# Swapping side chains on a minibinder for a 10 kDa chaperonin

The target, the 10 kDa chaperonin from Planctomycetota: MPRQPASKQSIEVVEPIGMRILLRKDQDKKVTKVVIHLPDKMEIPTLTGRVVAISTQIDRDEDYPIKQYDRVLFNPKHGVPVDFEGDNRLFVIPVEDVVAVFRKEE

The starting minibinder, 77 residues long: DEEKERIKEAFEEALKELENGKKKETVDFFFNGGKYRIYAFGKEAKDFLKDALEILEDDDDEKYEKFFEELFFNLDD

Predicted complex (target, then binder):
Amino acid sequence: MPRQPASKQSIEVVEPIGMRILLRKDQDKKVTKVVIHLPDKMEIPTLTGRVVAISTQIDRDEDYPIKQYDRVLFNPKHGVPVDFEGDNRLFVIPVEDVVAVFRKEE
Amino acid sequence: DEEKERIKEAFEEALKELENGKKKETVDFFFNGGKYRIYAFGKEAKDFLKDALEILEDDDDEKYEKFFEELFFNLDD
């Protein structure tokens, strides 16, 4: 049999459903604590990450201008960790827990 | 700084719309000669905008520039 190229497992296995997205959390970096001087009582635990996948429902909805690979600020409170091939920075979150999507316009 | 004041006005308008019941807002602004867009969603978007406005109302221009650079530039990944 002819040799087939290996398939990309991460793309095909994890697909968020409904109003959810799959993202990869950035590692905790000292930079965010150093450069942001917010008021002392900021109660929202927020993290940064990059969108890996979005559900078809969100992709079709113009009210959610989130695209694959966008940078996002999100609340991890309701995040569901996804353990896929040892990658422990993958999370499925409700799209409503996205606080902001950051995009540079050219 | 005129740029900072225009950014503040854009964020104030977006916060006002969210407080009036909108579920999401798009904020367009110029920063250091570039155009930028923030899509703010849901309940926590109001808190984000309030925190950003506190930074914008501070007289420390270095603080607000670092705040936006951290959000939009992939420094150190």
């Amino acid at each position: 049999m002819p040799r087939q190229p290996a398939s990309k497992q991460s793309i095909e296995v994890v697909e968020p459903i409904g109003m959810r997205i799959l993202l990869r959390k950035d590692q905790d970096k000292k930079v965010t604590k150093v450069v942001i001087h917010l008021p002392d009582k900021m109660e929202i635990p927020t993290l940064t990450g990059r969108v890996v996948a979005i559900s078809t429902q969100i992709d079709r909805d113009e009210d959610y201008p989130i695209k694959q690979y966008d940078r996002v600020l999100f609340n991890p409170k309701h995040g569901v960790p996804v353990d896929f091939e040892g990658d422990n920075r993958l999370f499925v979150i409700p799209v409503e827990d996205v606080v902001a999507v950051f995009r540079k316009e050219e | 700084d005129e740029e900072k004041e225009r950014i503040k006005e854009a964020f104030e308008e977006a916060l006002k719309e969210l407080e009036n019941g909108k579920k999401k807002e798009t904020v367009d602004f110029f920063f250091n000669g570039g155009k930028y867009r923030i899509y703010a969603f849901g309940k926590e978007a109001k808190d984000f905008l309030k925190d950003a406005l506190e930074i914008l109302e501070d007289d420390d221009d270095e603080k607000y520039e670092k705040f936006f650079e951290e959000l939009f530039f992939n420094l150190d990944d």

The site centers on the target's C-terminal strand, V99 to E105, which pairs with the binder's second strand. On one flank are target Y64 and P65; on the other are target L73, N75 and a long loop running from about D26 to I44, near the binder's second and third helices.

Nothing here has been tested at the bench: structures and binding effects alike come from a model. Every swap is in the binder, and each mutant is compared with the parent, the best design up to that point.

## 1. Y39I

Y39I comes out ahead in the prediction and becomes the parent. The tyrosine, on the pairing strand, lies against target P65, V101 and R103 and hydrogen-bonds to R103. Isoleucine keeps only the P65 packing and the backbone bond to V101, but the pose shifts and binder K43 gains a backbone bond to target E96. A compact, strand-friendly side chain may let the chains pair further along.

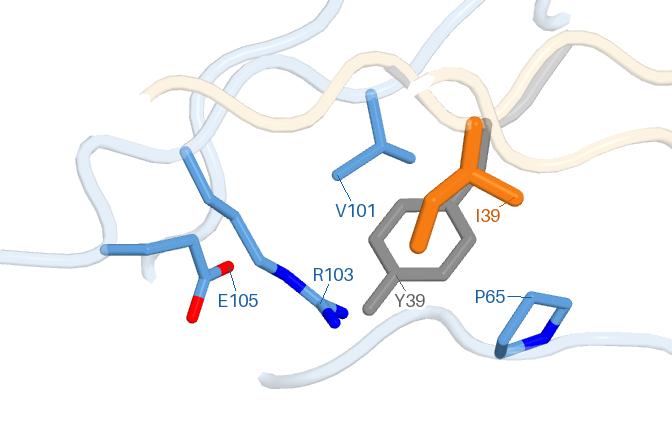
Y39I beside target P65, V101 and R103, with the old side chain gray, the new one orange and target residues blue. These views use one predicted model apiece and draw its polar contacts as dashes; the description keeps to bonds found in a majority of the models.

## 2. D51M + L71D

With D51M + L71D, predicted affinity falls sharply. Position 51, on the second helix, trades target K41 and M42 for I36. On the third helix, aspartate gives up the leucine's packing on target F102, and binder F48 loses F102 too. A charge in this hydrophobic cluster is a likely culprit, though the swaps are not separated.

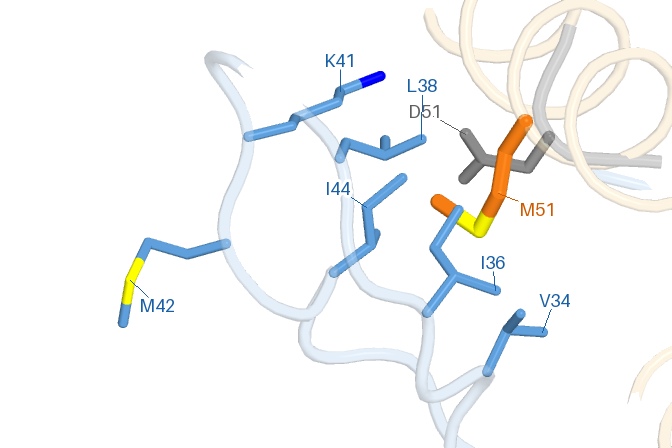
D51M with target I36, K41 and M42.

## 3. E44V + D77Y

E44V + D77Y ranks far lower, and the model cannot place it reliably. In the parent, the binder's loop residue E44 hydrogen-bonds to target N75, and its terminal D77 forms a salt bridge with target R50. Both carboxylates go at once, so either loss could matter.

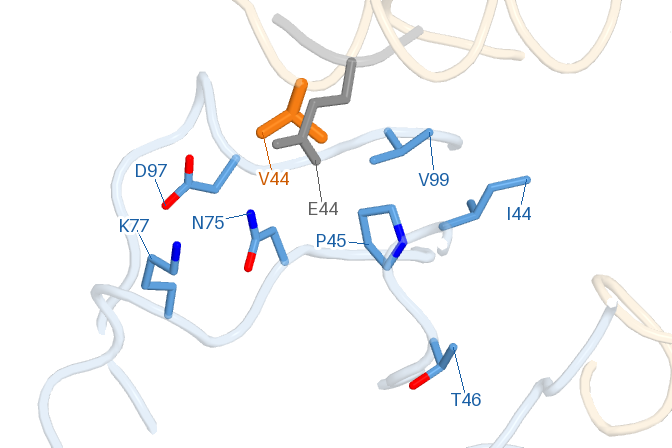
E44V near target I44, N75 and V99.

## 4. E44D + L75F

The calculation favors E44D + L75F, which is carried forward. Aspartate keeps the charge but only grazes target N75 and V99. In the binder's tail, phenylalanine brushes target R50, where leucine rested on R71. Binder F72 picks up target R103, while other polar contacts disappear. These contacts do not readily explain the gain.

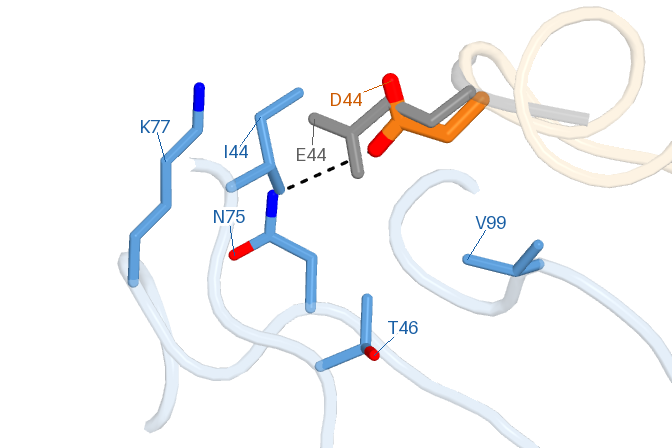
E44D near target N75 and V99.

## 5. F41V + G42E

The modelled interaction gets much weaker with F41V + G42E. Binder F41, just past the strand, covers target Y64, I66, V98 and V101; valine keeps only Y64 and the backbone bond to V99. The new glutamate hydrogen-bonds to Y64 but lies against target E96, another acid. The pose shifts, and binder K43 loses its salt bridge to target D97. An underfilled patch, charge repulsion or lost glycine flexibility could each contribute.

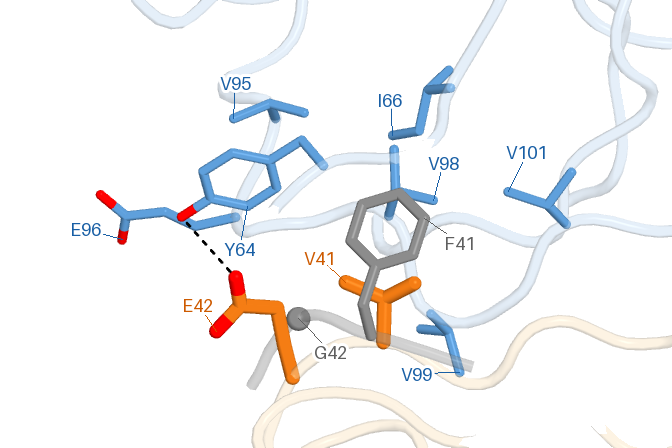
F41V and G42E with target Y64, I66, E96 and V98.

## 6. F41W + D77E

F41W + D77E ranks about level with the parent, which stays. Tryptophan keeps the phenylalanine's contacts and adds target P65 and hydrogen bonds to the backbone of V95 and V98. Binder E77 hardly reaches target Q27. The patch evidently has room for a larger ring, but losses elsewhere, including the salt bridge from binder K43 to target D97, may offset it.

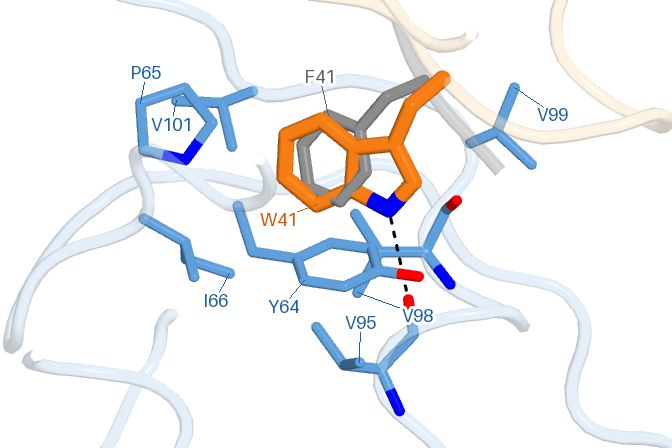
F41W among target Y64, P65, V95 and V98.

## 7. F41M + D51Q

Predicted affinity rises with F41M + D51Q, making this the new parent. Methionine covers less than the ring, keeping target Y64, V98 and the backbone bond to V99. Binder D51 simply rests on target L38, whereas glutamine packs on I36 and hydrogen-bonds to the backbone of V35 and H37. An amide suits exposed loop backbone because it both donates and accepts hydrogen bonds, although the gain belongs to the pair of swaps.

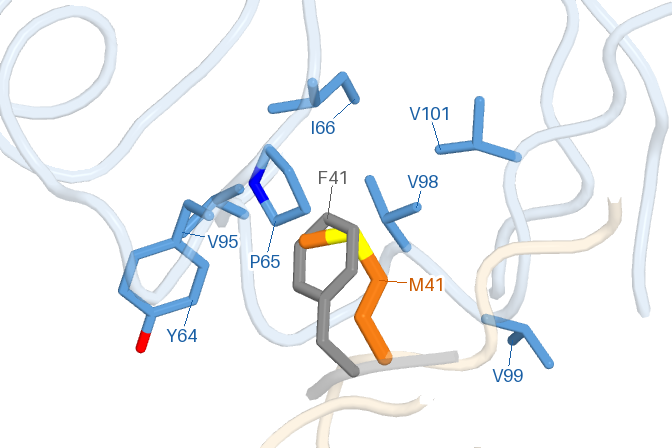
F41M with target Y64, V98 and V101.

## 8. D47A

D47A leaves predicted affinity essentially unchanged and is not kept. The aspartate, on the second helix, packs on target L38 and forms a salt bridge with K41; alanine just skims L38 and I44. That bridge seems to be worth little, as is common for exposed ion pairs.

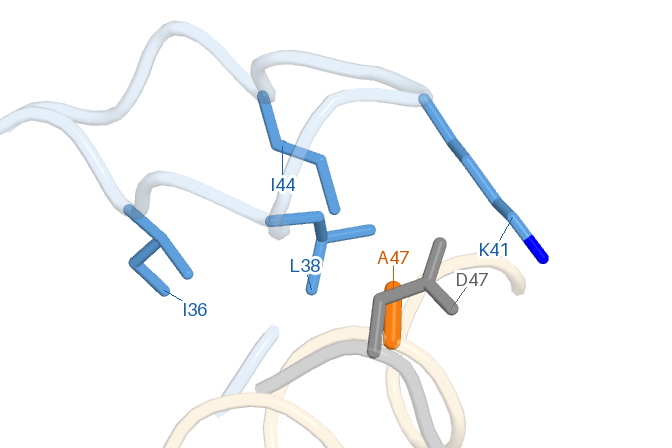
D47A near target L38, K41 and I44.

## 9. D77Q

The calculation is indifferent to D77Q, so the parent stands. Neither side chain holds a lasting contact with the target, and the charge at the binder's tip appears dispensable in this parent.

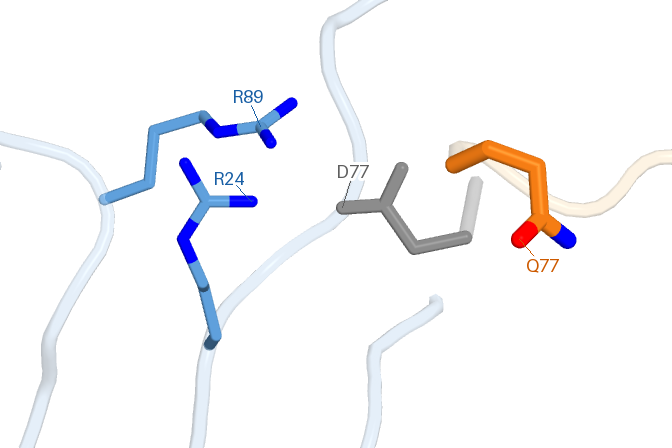
D77Q with target R24 and R89.

## 10. I39P

I39P comes out far behind in the prediction, with no dependable bound structure. The isoleucine packs on target P65 and V101 and pairs with the V101 backbone. Proline has no amide hydrogen to donate and fits poorly within a strand, so it probably breaks the pairing.

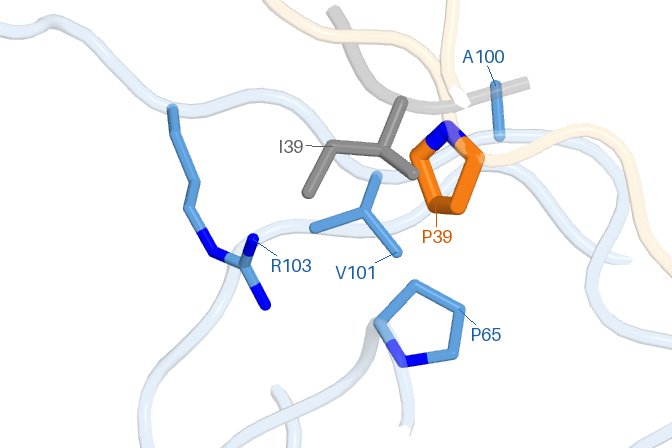
I39P beside target P65 and V101.

## 11. D28H + R37A

D28H + R37A is strongly disfavored by the calculation, and its position on the target is uncertain. Binder D28, on the first strand, has no stable target contact. Binder R37 pairs with the backbone of target R103 and forms a salt bridge with E105. Alanine removes that bridge and is a poorer strand former, but D28H could also disturb the binder's own fold.

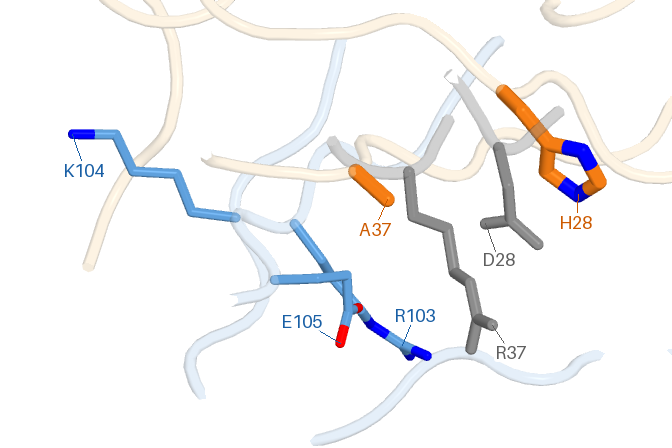
R37A and D28H, laid onto the earlier design's pose, with target R103, K104 and E105.

## 12. I39W + Q51E

For I39W + Q51E, the modelled interaction is far weaker. Tryptophan keeps the isoleucine's contacts with target P65 and V101, yet binder K43 loses its hold on target E96 and D97. Glutamate cannot donate hydrogen bonds as glutamine does, and the links to the backbone of target V35 and H37 vanish. Bulk at 39 would fit the earlier preference for isoleucine over tyrosine, but either swap may be responsible.

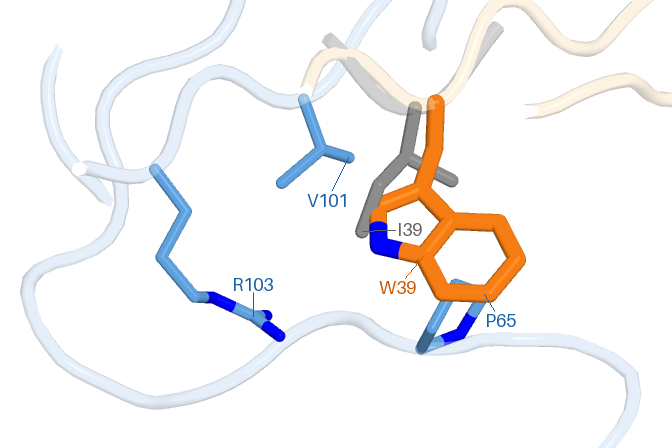
I39W against target P65, V101 and R103.

## 13. A40V + D77Q

A40V + D77Q ties with the parent in the prediction and is set aside. Valine, like alanine at this strand position, makes only glancing contact with target V99 and A100, and binder residue 77 again has no steady partner.

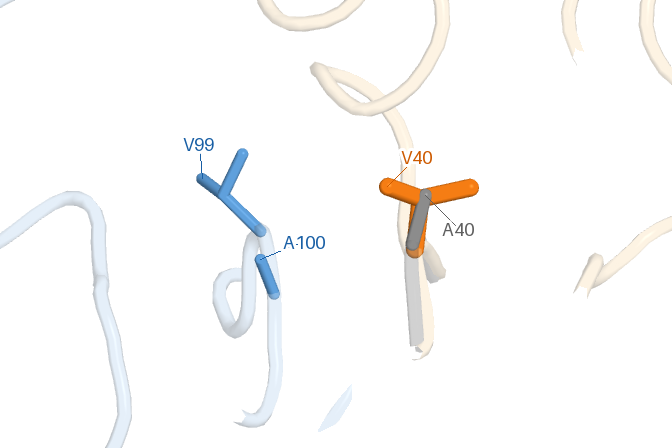
A40V near target V99 and A100.

## 14. D47E + F73L

Predicted affinity hardly moves with D47E + F73L, and the parent is retained. Glutamate keeps target L38 and adds I44 but lacks the K41 salt bridge. On the third helix, leucine gives up the phenylalanine's packing on target K104. Unless the effects cancel, neither lost contact carries much weight.

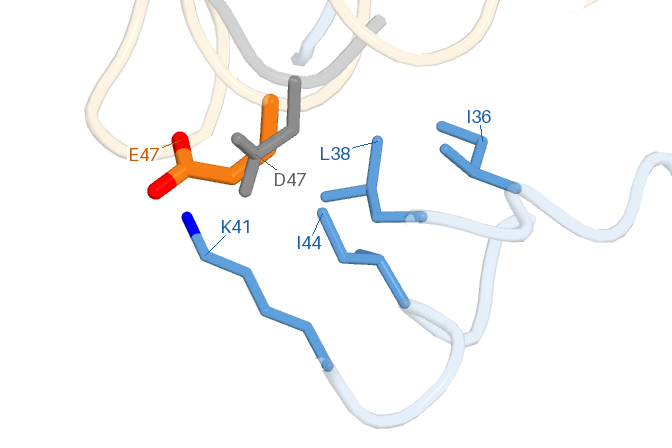
D47E with target L38, K41 and I44.

## 15. A40V

A40V alone also ranks with the parent and is not adopted. Valine still scarcely meets target V99 and A100. Binder M41 gains target P65 while binder I39 loses V101 and F48 loses A100, so the extra bulk seems only to redistribute packing.

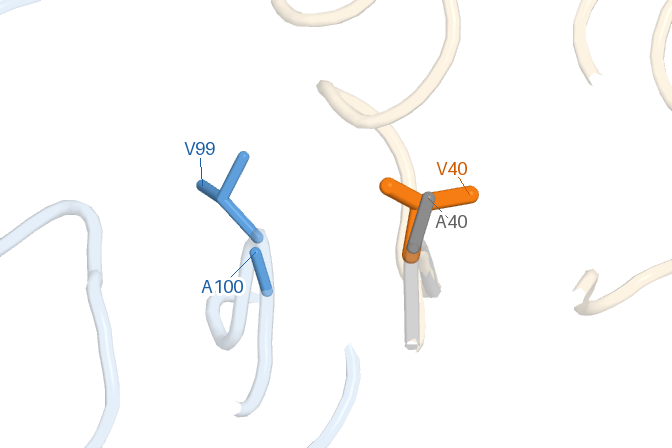
A40V alongside target V99 and A100.

## 16. I38Y + F48L

I38Y + F48L brings a steep fall in predicted affinity. Binder I38, on the strand, and F48, on the second helix, both pack on target F102. Tyrosine lies against target A100 instead; leucine keeps L73 and V99 and adds I36, but loses A100 and F102. Both swaps remain largely hydrophobic, which suggests that shape around F102 matters too.

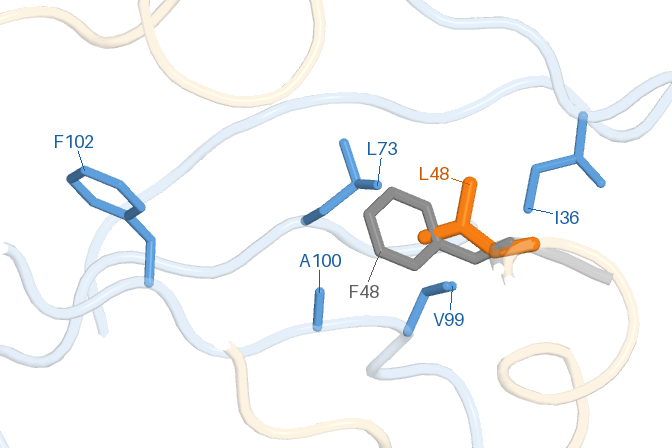
F48L with target I36, L73, V99 and F102.

## 17. E54R + F72H

E54R + F72H ranks lower, and the parent stays. Binder position 54, on the second helix, is at the fringe near target P39 with either charge. Histidine at 72 loses the phenylalanine's packing on target F102, and binder F48 loses that contact as well. The more polar ring is the likelier cause, though it is not tested alone.

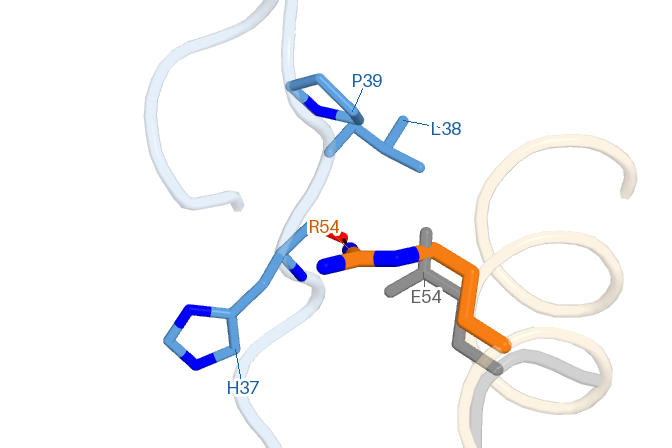
E54R near target H37, L38 and P39.

## The best design

Mutant 7 is the best overall, carrying Y39I + F41M + E44D + D51Q + L75F: DEEKERIKEAFEEALKELENGKKKETVDFFFNGGKYRIIAMGKDAKDFLKQALEILEDDDDEKYEKFFEELFFNFDD

It comes out far ahead of the start in the prediction, and its interface is modelled with confidence. In this structure, binder D44 hydrogen-bonds to target N75, and binder F75 packs on target T48, R71 and F102.

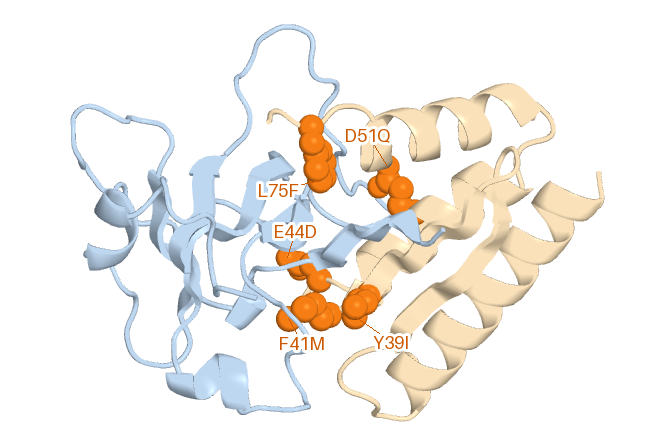
The final complex, with the target pale blue, the binder pale orange and side chains that differ from the start as orange spheres.

## What this target wants

The predictions favor a binder that extends the target's sheet, with binder K35, R37, I39, M41 and K43 bonding to the backbone of target E105, R103, V101, V99 and E96. Position 39 does best with compact isoleucine, and proline there is strongly disfavored. Position 41 suits a sizeable hydrophobic side chain over target Y64 and V98: methionine, phenylalanine or tryptophan. Binder R37 and K43 supply positive charges for target E105 and D97.

The calculation also favors enclosing target F102 with binder I38, F48, L71, F72 and F75. Every mutant that alters 38, 48, 71 or 72 ranks lower, though each carries a second swap. At the edges, the preferred designs have an acid at binder 44 for target N75 and glutamine at 51 for the loop backbone of target V35 and H37, while binder 40, 47, 73 and 77 tolerate the modest changes tried.

Above all, the predictions argue against interrupting the paired strand or putting polar side chains against target F102. They do not reward extra contacts for their own sake.